Student: What is the target, and where does the binder sit?

Tutor: It is a DUF2795 domain-containing protein from Methanocella, possibly just one domain of it. The binder, an antibody Fv, covers its N-terminus and neighbouring helices, where lysines lie beside nonpolar side chains.

Student: Here is the target sequence: MASIIAKVSKSLKGIHFPADKGKCVEYAKKNSAPDDVLDTLKHIPDEEYDSMAGVWHAVGQMKH

And here is the starting design: VH: EVKLEESGGGLVQPGGSMKLSCVASGITNDPHLLSWVRQSPEKGLEWVAEIEMFTPSYATHYAASVKGRFTISRDDSKSSVYLQMNNLRPEDTGIYYCTTTSVDAVALQYWGQGTSLTVSS VL: DIVLTQSPASLAVSLGQRATISCRASESIQDGGFIDLNWFQQRPGQPPKLLIYAGSNLESGVPARFSGSGSGTDFSLNIHPMEEDDTAMYFCQQDYDYPMTFGGGTKLEIK

This is the structural model for those sequences.
């Protein structure tokens, strides 16, 4: 399985920031994101992200 | 603009060791995936190893042919990634490229010019 | 490991004509709604250059005469019209699963 960070970025390509967790999950669903991406995004902190880098840092801090 | 520069290649005897370096300039502190990919006439392009840069996880992955012999590491303060290669074999001979994904992380977008490694008696 | 089989190994095409390069994967490389197949060009003495990502998306700065298509296990790179600068090696690459793998390459030249 390819890197989860790369899959998250592909699934969120074109999203408008700021975006909260719910918006990230909804956007990824619309892009037909794989289940592991959706599961990952559902577990990031429930806060507003200002950039893709913020989402990546949140994903990178998770112990999965 | 992102630029990658490899160094550290050369001639080494079988069983020897070598350390490659890749310096990324123009890269932000945003997360990146950096890979080593090697190329030889016999095996073509072959992915070797991958590391997450600027992430808390430091996740790494290796090709089966190098696992246990090669170690990828990073120094975020120098925007650098390293490949320590031990117990080298003739089949490790090739041009070693460092390559990275952009912030978008969609594919191996940036490539260095490569550094040559020859493992020969 | 996912094996990518390219064909033909070598191809000569007249200027202005269409070049078609095939890549077949040993198993499906479709991940949800994404196709995890990329195409690279490599000119002599240079590193690979990304042309097409995710099956059919043209990388920025790549001429529109390059296009990618296919799904599942069967993929194609098309070059139309063929230009002199397109003489190079071409590789497909999958990033669906570890280890990431490349096709064996196709040498493309002017007829």
């Amino acid at each position: 399985m390819a890197s989860i960070i790369a899959k998250v970025s592909k699934s969120l390509k074109g999203i408008h920031f700021p975006a909260d967790k719910g918006k990230c999950v909804e956007y990824a669903k619309k892009n037909s994101a794989p289940d592991d991406v959706l599961d990952t995004l559902k577990h990031i902190p429930d806060e507003e992200y200002d950039s893709m880098a913020g989402v990546w840092h949140a994903v990178g801090q998770m112990k999965h | 603009e992102v630029k990658l520069e490899e160094s550290g290649g050369g001639l080494v005897q079988p069983g020897g060791s070598m350390k490659l370096s890749c310096v990324a300039s123009g890269i932000t502190n945003d997360p990146h995936l950096l890979s080593w990919v090697r190329q030889s006439p016999e095996k073509g392009l072959e992915w070797v190893a991958e590391i997450e840069m600027f992430t808390p996880s430091y996740a790494t992955h290796y090709a089966a042919s190098v696992k246990g012999r090669f170690t990828i590491s990073r120094d975020d303060s120098k925007s650098s990634v390293y490949l320590q290669m031990n117990n080298l074999r003739p089949e490790d001979t090739g041009i070693y490229y460092c390559t990275t994904t952009s912030v978008d992380a969609v594919a191996l977008q940036y490539w260095g010019q490569g550094t040559s490694l020859t493992v020969s008696s | 490991d996912i094996v990518l089989t390219q064909s033909p190994a070598s191809l000569a095409v007249s200027l202005g004509q269409r070049a078609t390069i095939s890549c077949r994967a040993s198993e499906s490389i479709q991940d949800g709604g994404f196709i995890d197949l990329n195409w690279f060009q490599q000119r002599p003495g240079q590193p690979p250059k990304l042309l097409i990502y995710a099956g059919s998306n043209l990388e920025s700065g790549v001429p529109a005469r390059f296009s990618g298509s296919g799904s599942g296990t069967d993929f194609s790179l098309n070059i139309h019209p063929m230009e002199e600068d397109d003489t190079a090696m071409y590789f497909c690459q999958q990033d669906y699963d570890y280890p990431m793998t490349f096709g064996g390459g196709t040498k493309l030249e002017i007829k």

How should I read the results?

Tutor: Numbering is sequential along each chain, with no antibody scheme applied. All structures and outcomes come from computational prediction, not measurement. Each round builds on the best design so far and is compared with it.

Student: What does heavy-chain L33->F do?

Tutor: It is predicted to be beneficial and is kept. In CDR-H1, leucine rests against target S3, while phenylalanine also reaches M1, A6 and W56. The larger ring probably fills this mostly nonpolar patch better. Heavy-chain T101 and L108 also settle against target M1, and light-chain D95 hydrogen-bonds to its backbone.

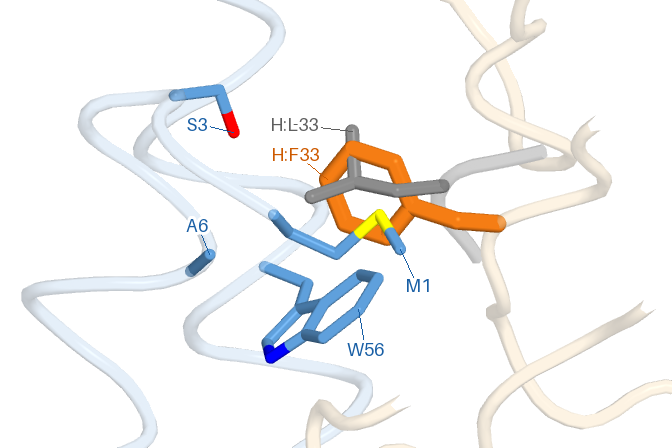
Heavy-chain L33->F near target M1, S3, A6 and W56, with the old side chain gray, the new one orange and target residues blue. Each close-up shows one of several predicted models, with close polar atoms joined by dashes; the text goes by what most predictions agree on, which may be fewer bonds.

Student: And heavy-chain V106->P, in CDR-H3?

Tutor: Computed binding goes down. Valine touches target M1, A6 and K10, but proline keeps only K10, and light-chain D95 loses its hydrogen bond to M1. Proline's constrained ring may cover this surface less well.

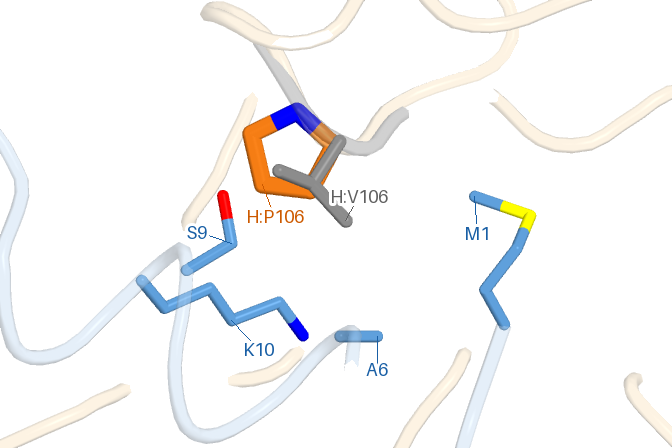
Heavy-chain V106->P with target M1, A6, S9 and K10.

Student: What about heavy-chain H32->P?

Tutor: That ranks worse. Proline sits against target W56, which histidine only grazes, but heavy-chain P31 and F33 both lose W56, and P31 also loses A53. The new contact seems to come at the cost of the loop's wider fit.

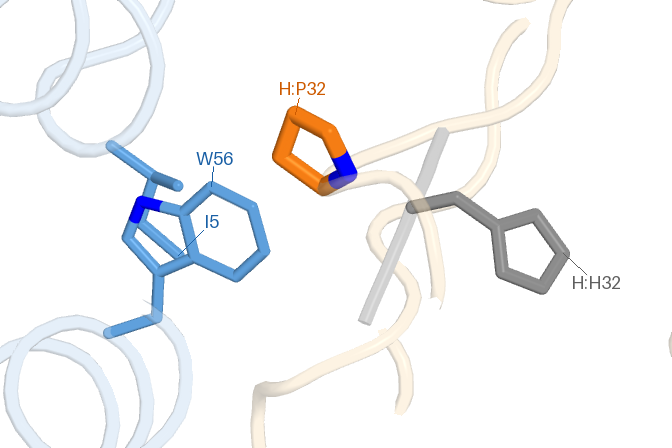
Heavy-chain H32->P with target I5 and W56.

Student: How does heavy-chain P31->S + F33->D fare?

Tutor: The pair is predicted to be deleterious. Proline lies against target A53, W56 and H57, whereas serine just brushes W56. Aspartate gives up the ring's packing and scarcely reaches target S3 and A6. Heavy-chain H32 picks up contacts, but small polar residues apparently suit this patch poorly.

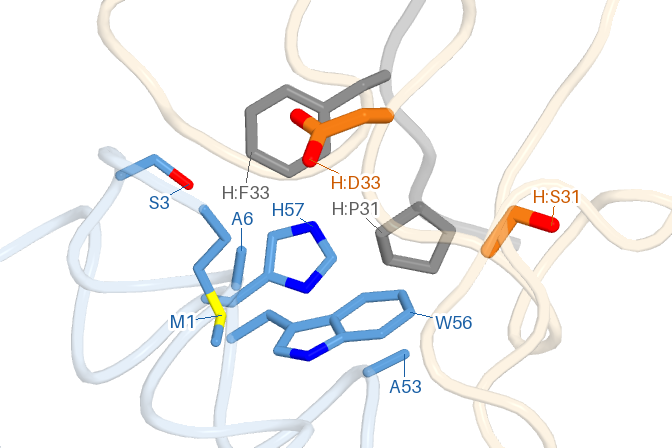
Heavy-chain P31->S + F33->D with target M1, S3, A6, A53, W56 and H57.

Student: What happens with light-chain F34->W + D95->N?

Tutor: It ranks far worse, and the complex cannot be placed reliably. Beforehand, F34 in CDR-L1 contacts target K10, S11 and N31, while D95 in CDR-L3 forms a salt bridge with K10. Extra bulk or lost charge could be responsible, but there are no trustworthy new contacts to check.

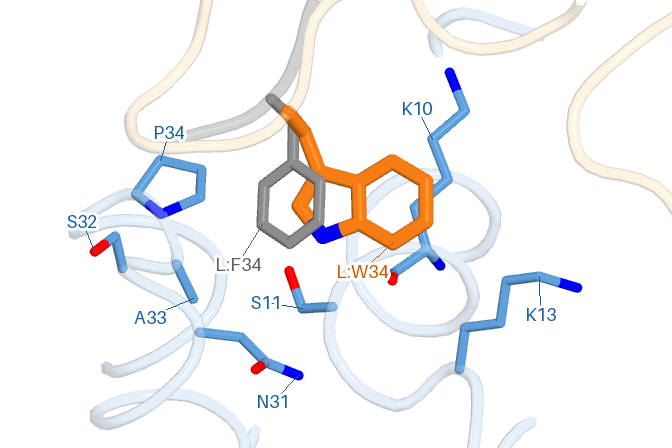
Light-chain F34->W, laid onto the earlier design's pose, with target K10, S11, N31 and P34.

Student: And light-chain D36->E?

Tutor: Computed binding falls. Both acids form a salt bridge with target K10, and glutamate adds packing against it. However, light-chain D95 loses hold of target M1, so the longer side chain may disturb the surrounding fit.

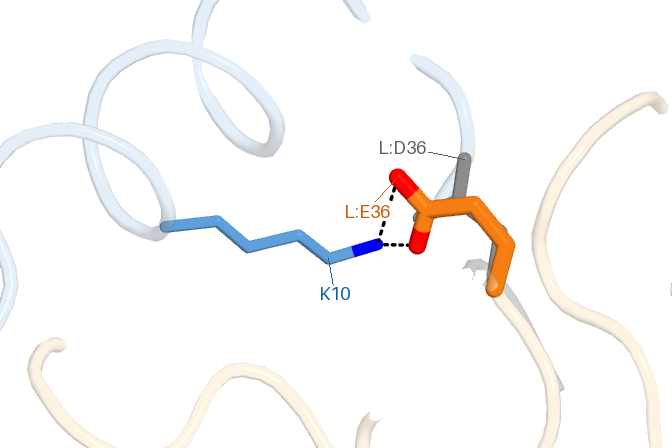
Light-chain D36->E with target K10.

Student: What of heavy-chain F33->L + light-chain M100->H?

Tutor: This ranks worse. Leucine retains only target W56 from the ring's contacts, and light-chain position 100 moves from target M1 to A2. CDR-L3 gains backbone hydrogen bonds, but heavy-chain T101 and L108 let go of M1. Looser packing around that methionine is a plausible cause.

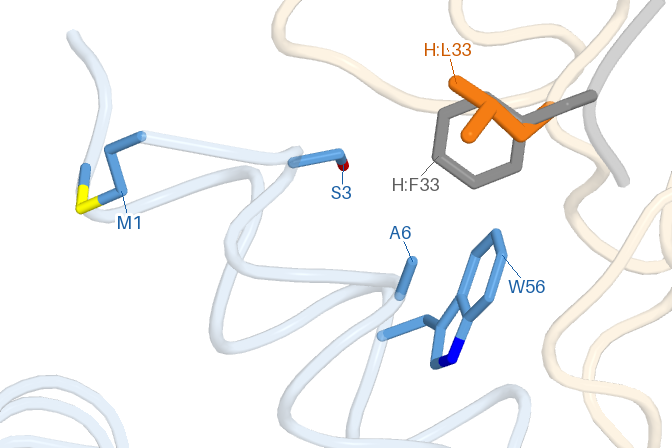
Heavy-chain F33->L with target M1, S3, A6 and W56.

Student: How about light-chain Y98->W?

Tutor: It is predicted to be strongly deleterious. Tyrosine lies against target A2 and S3, and tryptophan against M1 and A2. Heavy-chain T101 and L108 lose M1, suggesting that the larger ring shifts the N-terminus away from them.

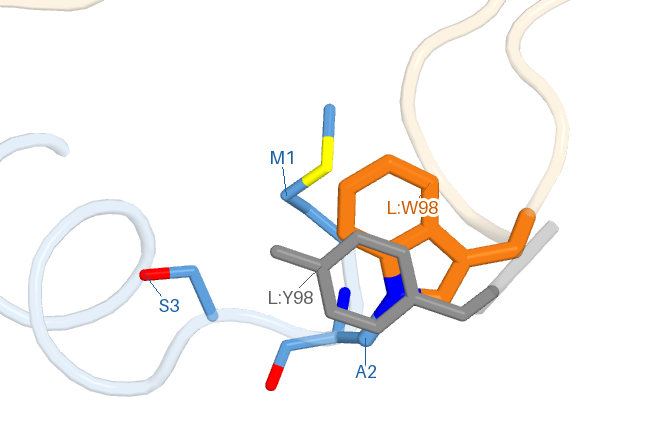
Light-chain Y98->W with target M1, A2 and S3.

Student: And heavy-chain V106->P + light-chain M100->F?

Tutor: Computed binding goes down. Proline again holds only target K10, and phenylalanine meets A2 instead of M1. Heavy-chain F33 and T101 also lose M1. Since the proline ranks worse by itself, the phenylalanine's own effect is unclear.

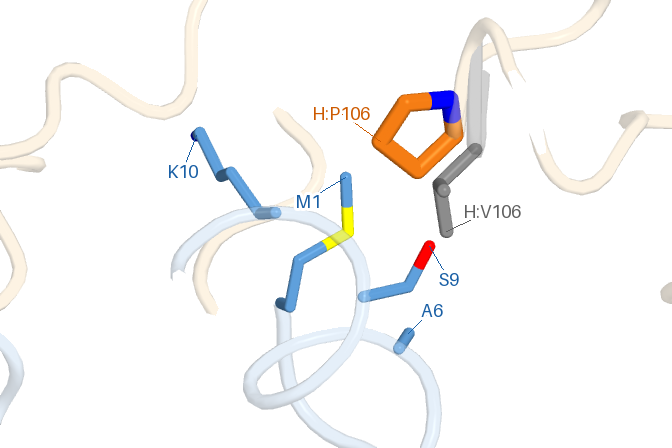
Heavy-chain V106->P with target M1, A6, S9 and K10.

Student: What does heavy-chain A107->Y + light-chain F34->L do?

Tutor: It ranks better, and both edits carry forward. Alanine has no lasting contact, whereas tyrosine lies against target K10. Leucine keeps K10 and exchanges target S11 and N31 for K7 and P34. A lysine has a long hydrocarbon stem, which both new residues may cover well, though neither can be credited alone.

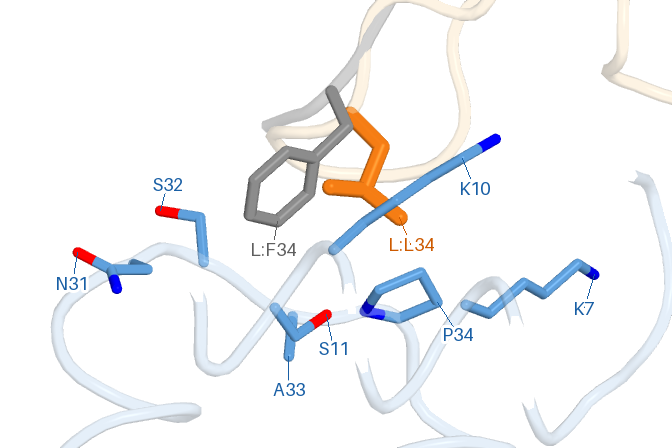
Light-chain F34->L with target K7, K10, S11, N31 and P34.

Student: What about heavy-chain E52->Y + V106->H?

Tutor: Computed binding drops sharply, and no dependable arrangement emerges. In the best design so far, E52 in CDR-H2 pairs with target K63, and V106 nestles against A6, S9, K10 and W56. Removing the salt bridge or crowding that spot with a polar ring might explain it.

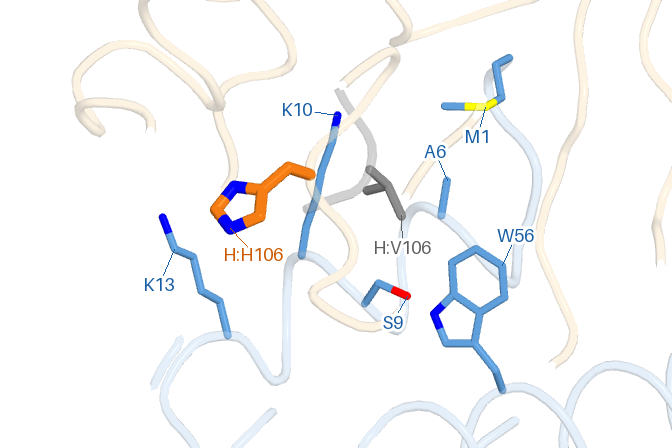
Heavy-chain V106->H with target A6, S9, K10 and W56.

Student: And heavy-chain H32->W + L108->V?

Tutor: That ranks far worse. Tryptophan, like histidine, only skims target W56. The shorter valine hardly reaches target M1, where leucine packs, and heavy-chain V103 loses target M52. Reduced nonpolar contact may contribute, though the edits cannot be separated.

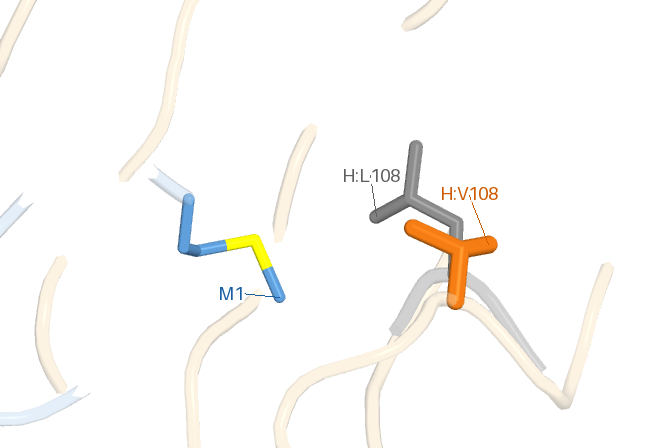
Heavy-chain L108->V with target M1.

Student: How does heavy-chain P56->M fare?

Tutor: It is predicted to be deleterious. Proline makes no consistent contact here, while methionine reaches target I5. Yet heavy-chain F33 loses target A6 and L108 loses M1, so a gain in CDR-H2 seems to unsettle the central packing.

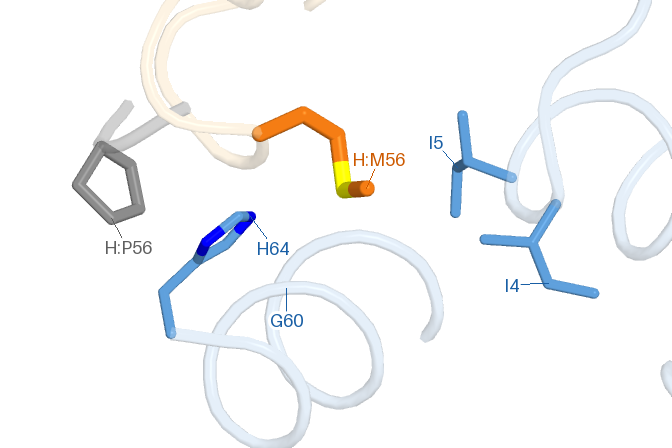
Heavy-chain P56->M, with the old binder laid onto the new pose, near target I4, I5, G60 and H64.

Student: What happens with heavy-chain E50->L + light-chain D97->M?

Tutor: The design ranks worse. Glutamate touches target M1, but leucine does not stay in contact. The new methionine reaches M1 where aspartate only brushes A2, while heavy-chain T101 and L108 lose M1. Adding nonpolar residues nearby apparently does not ensure a better pocket.

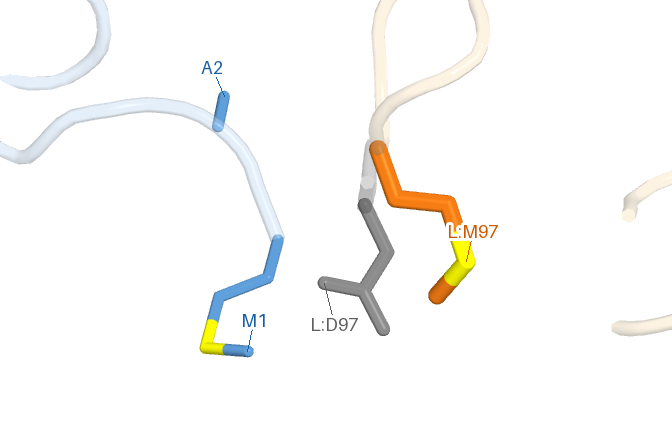
Light-chain D97->M with target M1 and A2.

Student: And heavy-chain L108->N?

Tutor: Computed binding falls steeply. Leucine packs against target M1, asparagine has no stable contact, and heavy-chain T101 loses M1 too. Together with the valine variant, this suggests that the position needs both reach and nonpolar character.

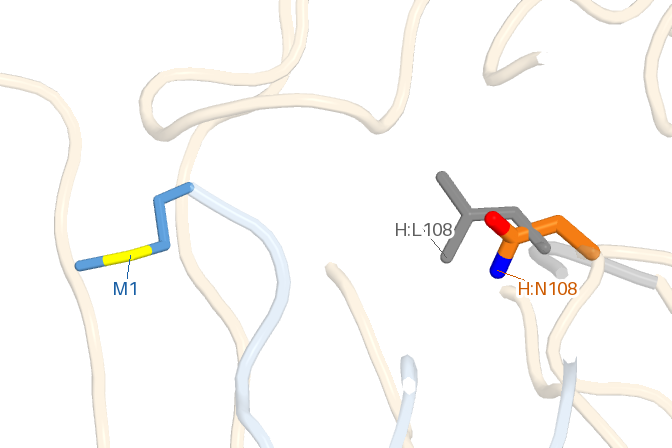
Heavy-chain L108->N with target M1.

Student: What of heavy-chain F33->L + V106->I?

Tutor: The combination is predicted to be strongly deleterious. Leucine gives up the ring's packing on target M1, A6 and W56. Isoleucine keeps valine's contacts with A6, S9 and K10 but loses W56, and heavy-chain T101 and L108 again release M1. This fits the earlier preference for phenylalanine, although isoleucine may share the blame.

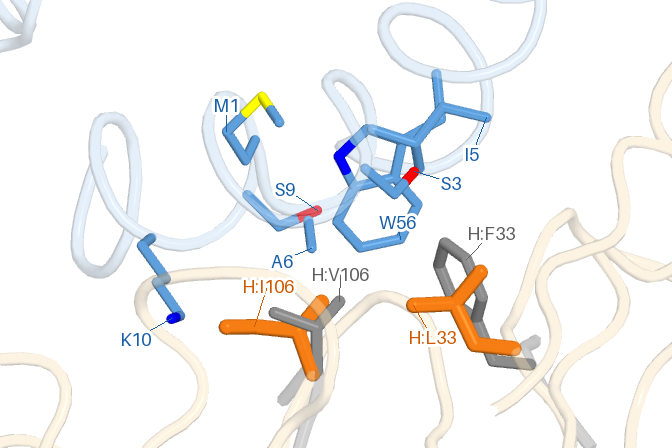
Heavy-chain F33->L + V106->I with target M1, A6, S9, K10 and W56.

Student: How about heavy-chain S57->E + light-chain Y96->D?

Tutor: Computed binding goes up, and both are kept. Serine merely skims target K63, while the longer glutamate packs against and hydrogen-bonds to H64. Aspartate, like tyrosine, grazes target A2, and also comes near K7. The new bond and added negative charge near lysines may both help, but their shares are unknown.

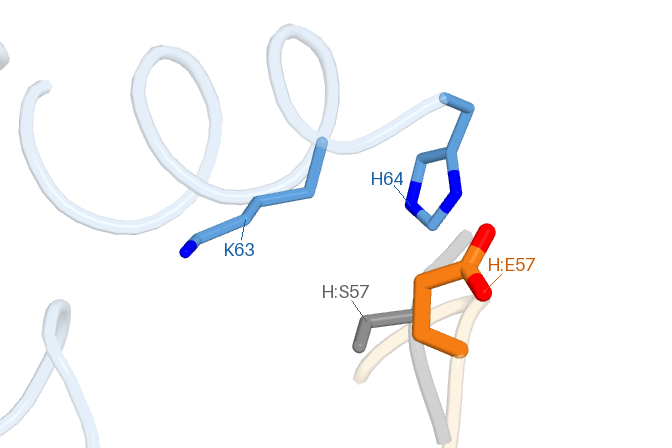
Heavy-chain S57->E with target K63 and H64.

Student: Which design ranks best overall?

Tutor: The one carrying heavy-chain L33->F + S57->E + A107->Y and light-chain F34->L + Y96->D. It ranks far better than the start, with moderate confidence in the predicted interface. Its sequence is: VH: EVKLEESGGGLVQPGGSMKLSCVASGITNDPHFLSWVRQSPEKGLEWVAEIEMFTPEYATHYAASVKGRFTISRDDSKSSVYLQMNNLRPEDTGIYYCTTTSVDAVYLQYWGQGTSLTVSS VL: DIVLTQSPASLAVSLGQRATISCRASESIQDGGLIDLNWFQQRPGQPPKLLIYAGSNLESGVPARFSGSGSGTDFSLNIHPMEEDDTAMYFCQQDDDYPMTFGGGTKLEIK

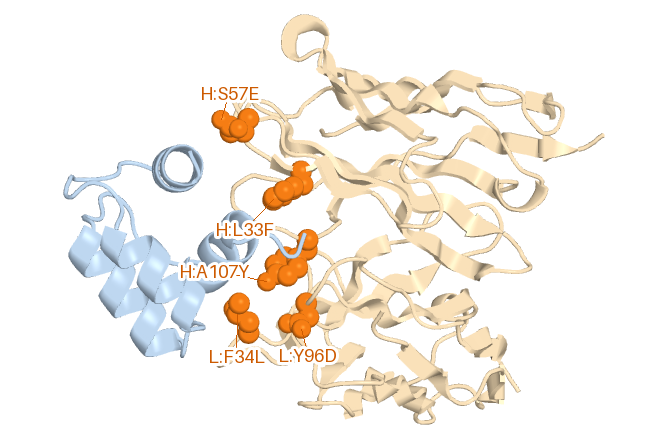
The final complex, with the target pale blue, the binder pale orange and side chains that differ from the start as orange spheres.

Student: So what does this target want from a binder?

Tutor: The predictions favor a close fit around target M1, with phenylalanine at heavy-chain 33 and leucine at 108, supported by heavy-chain E50 and T101 and light-chain M100. Heavy-chain P31, F33 and V103 cover target W56, and valine at heavy-chain 106 spans A6 and K10.

They also favor acids and packing around the lysines. Light-chain D36 and D95 pair with target K10, and light-chain D31 with K7, while heavy-chain Y107 and light-chain L34 lie against K10. At the edge, glutamate at heavy-chain 57 reaches target H64. Support for Y107, L34 and E57 comes only from paired edits.

The predictions argue against smaller or polar residues at heavy-chain 33 and 108, proline at heavy-chain 32 or 106, tryptophan at light-chain 98 and a longer acid at light-chain 36. Above all, they disfavor gaining a local contact at the cost of the packing around target M1 and W56.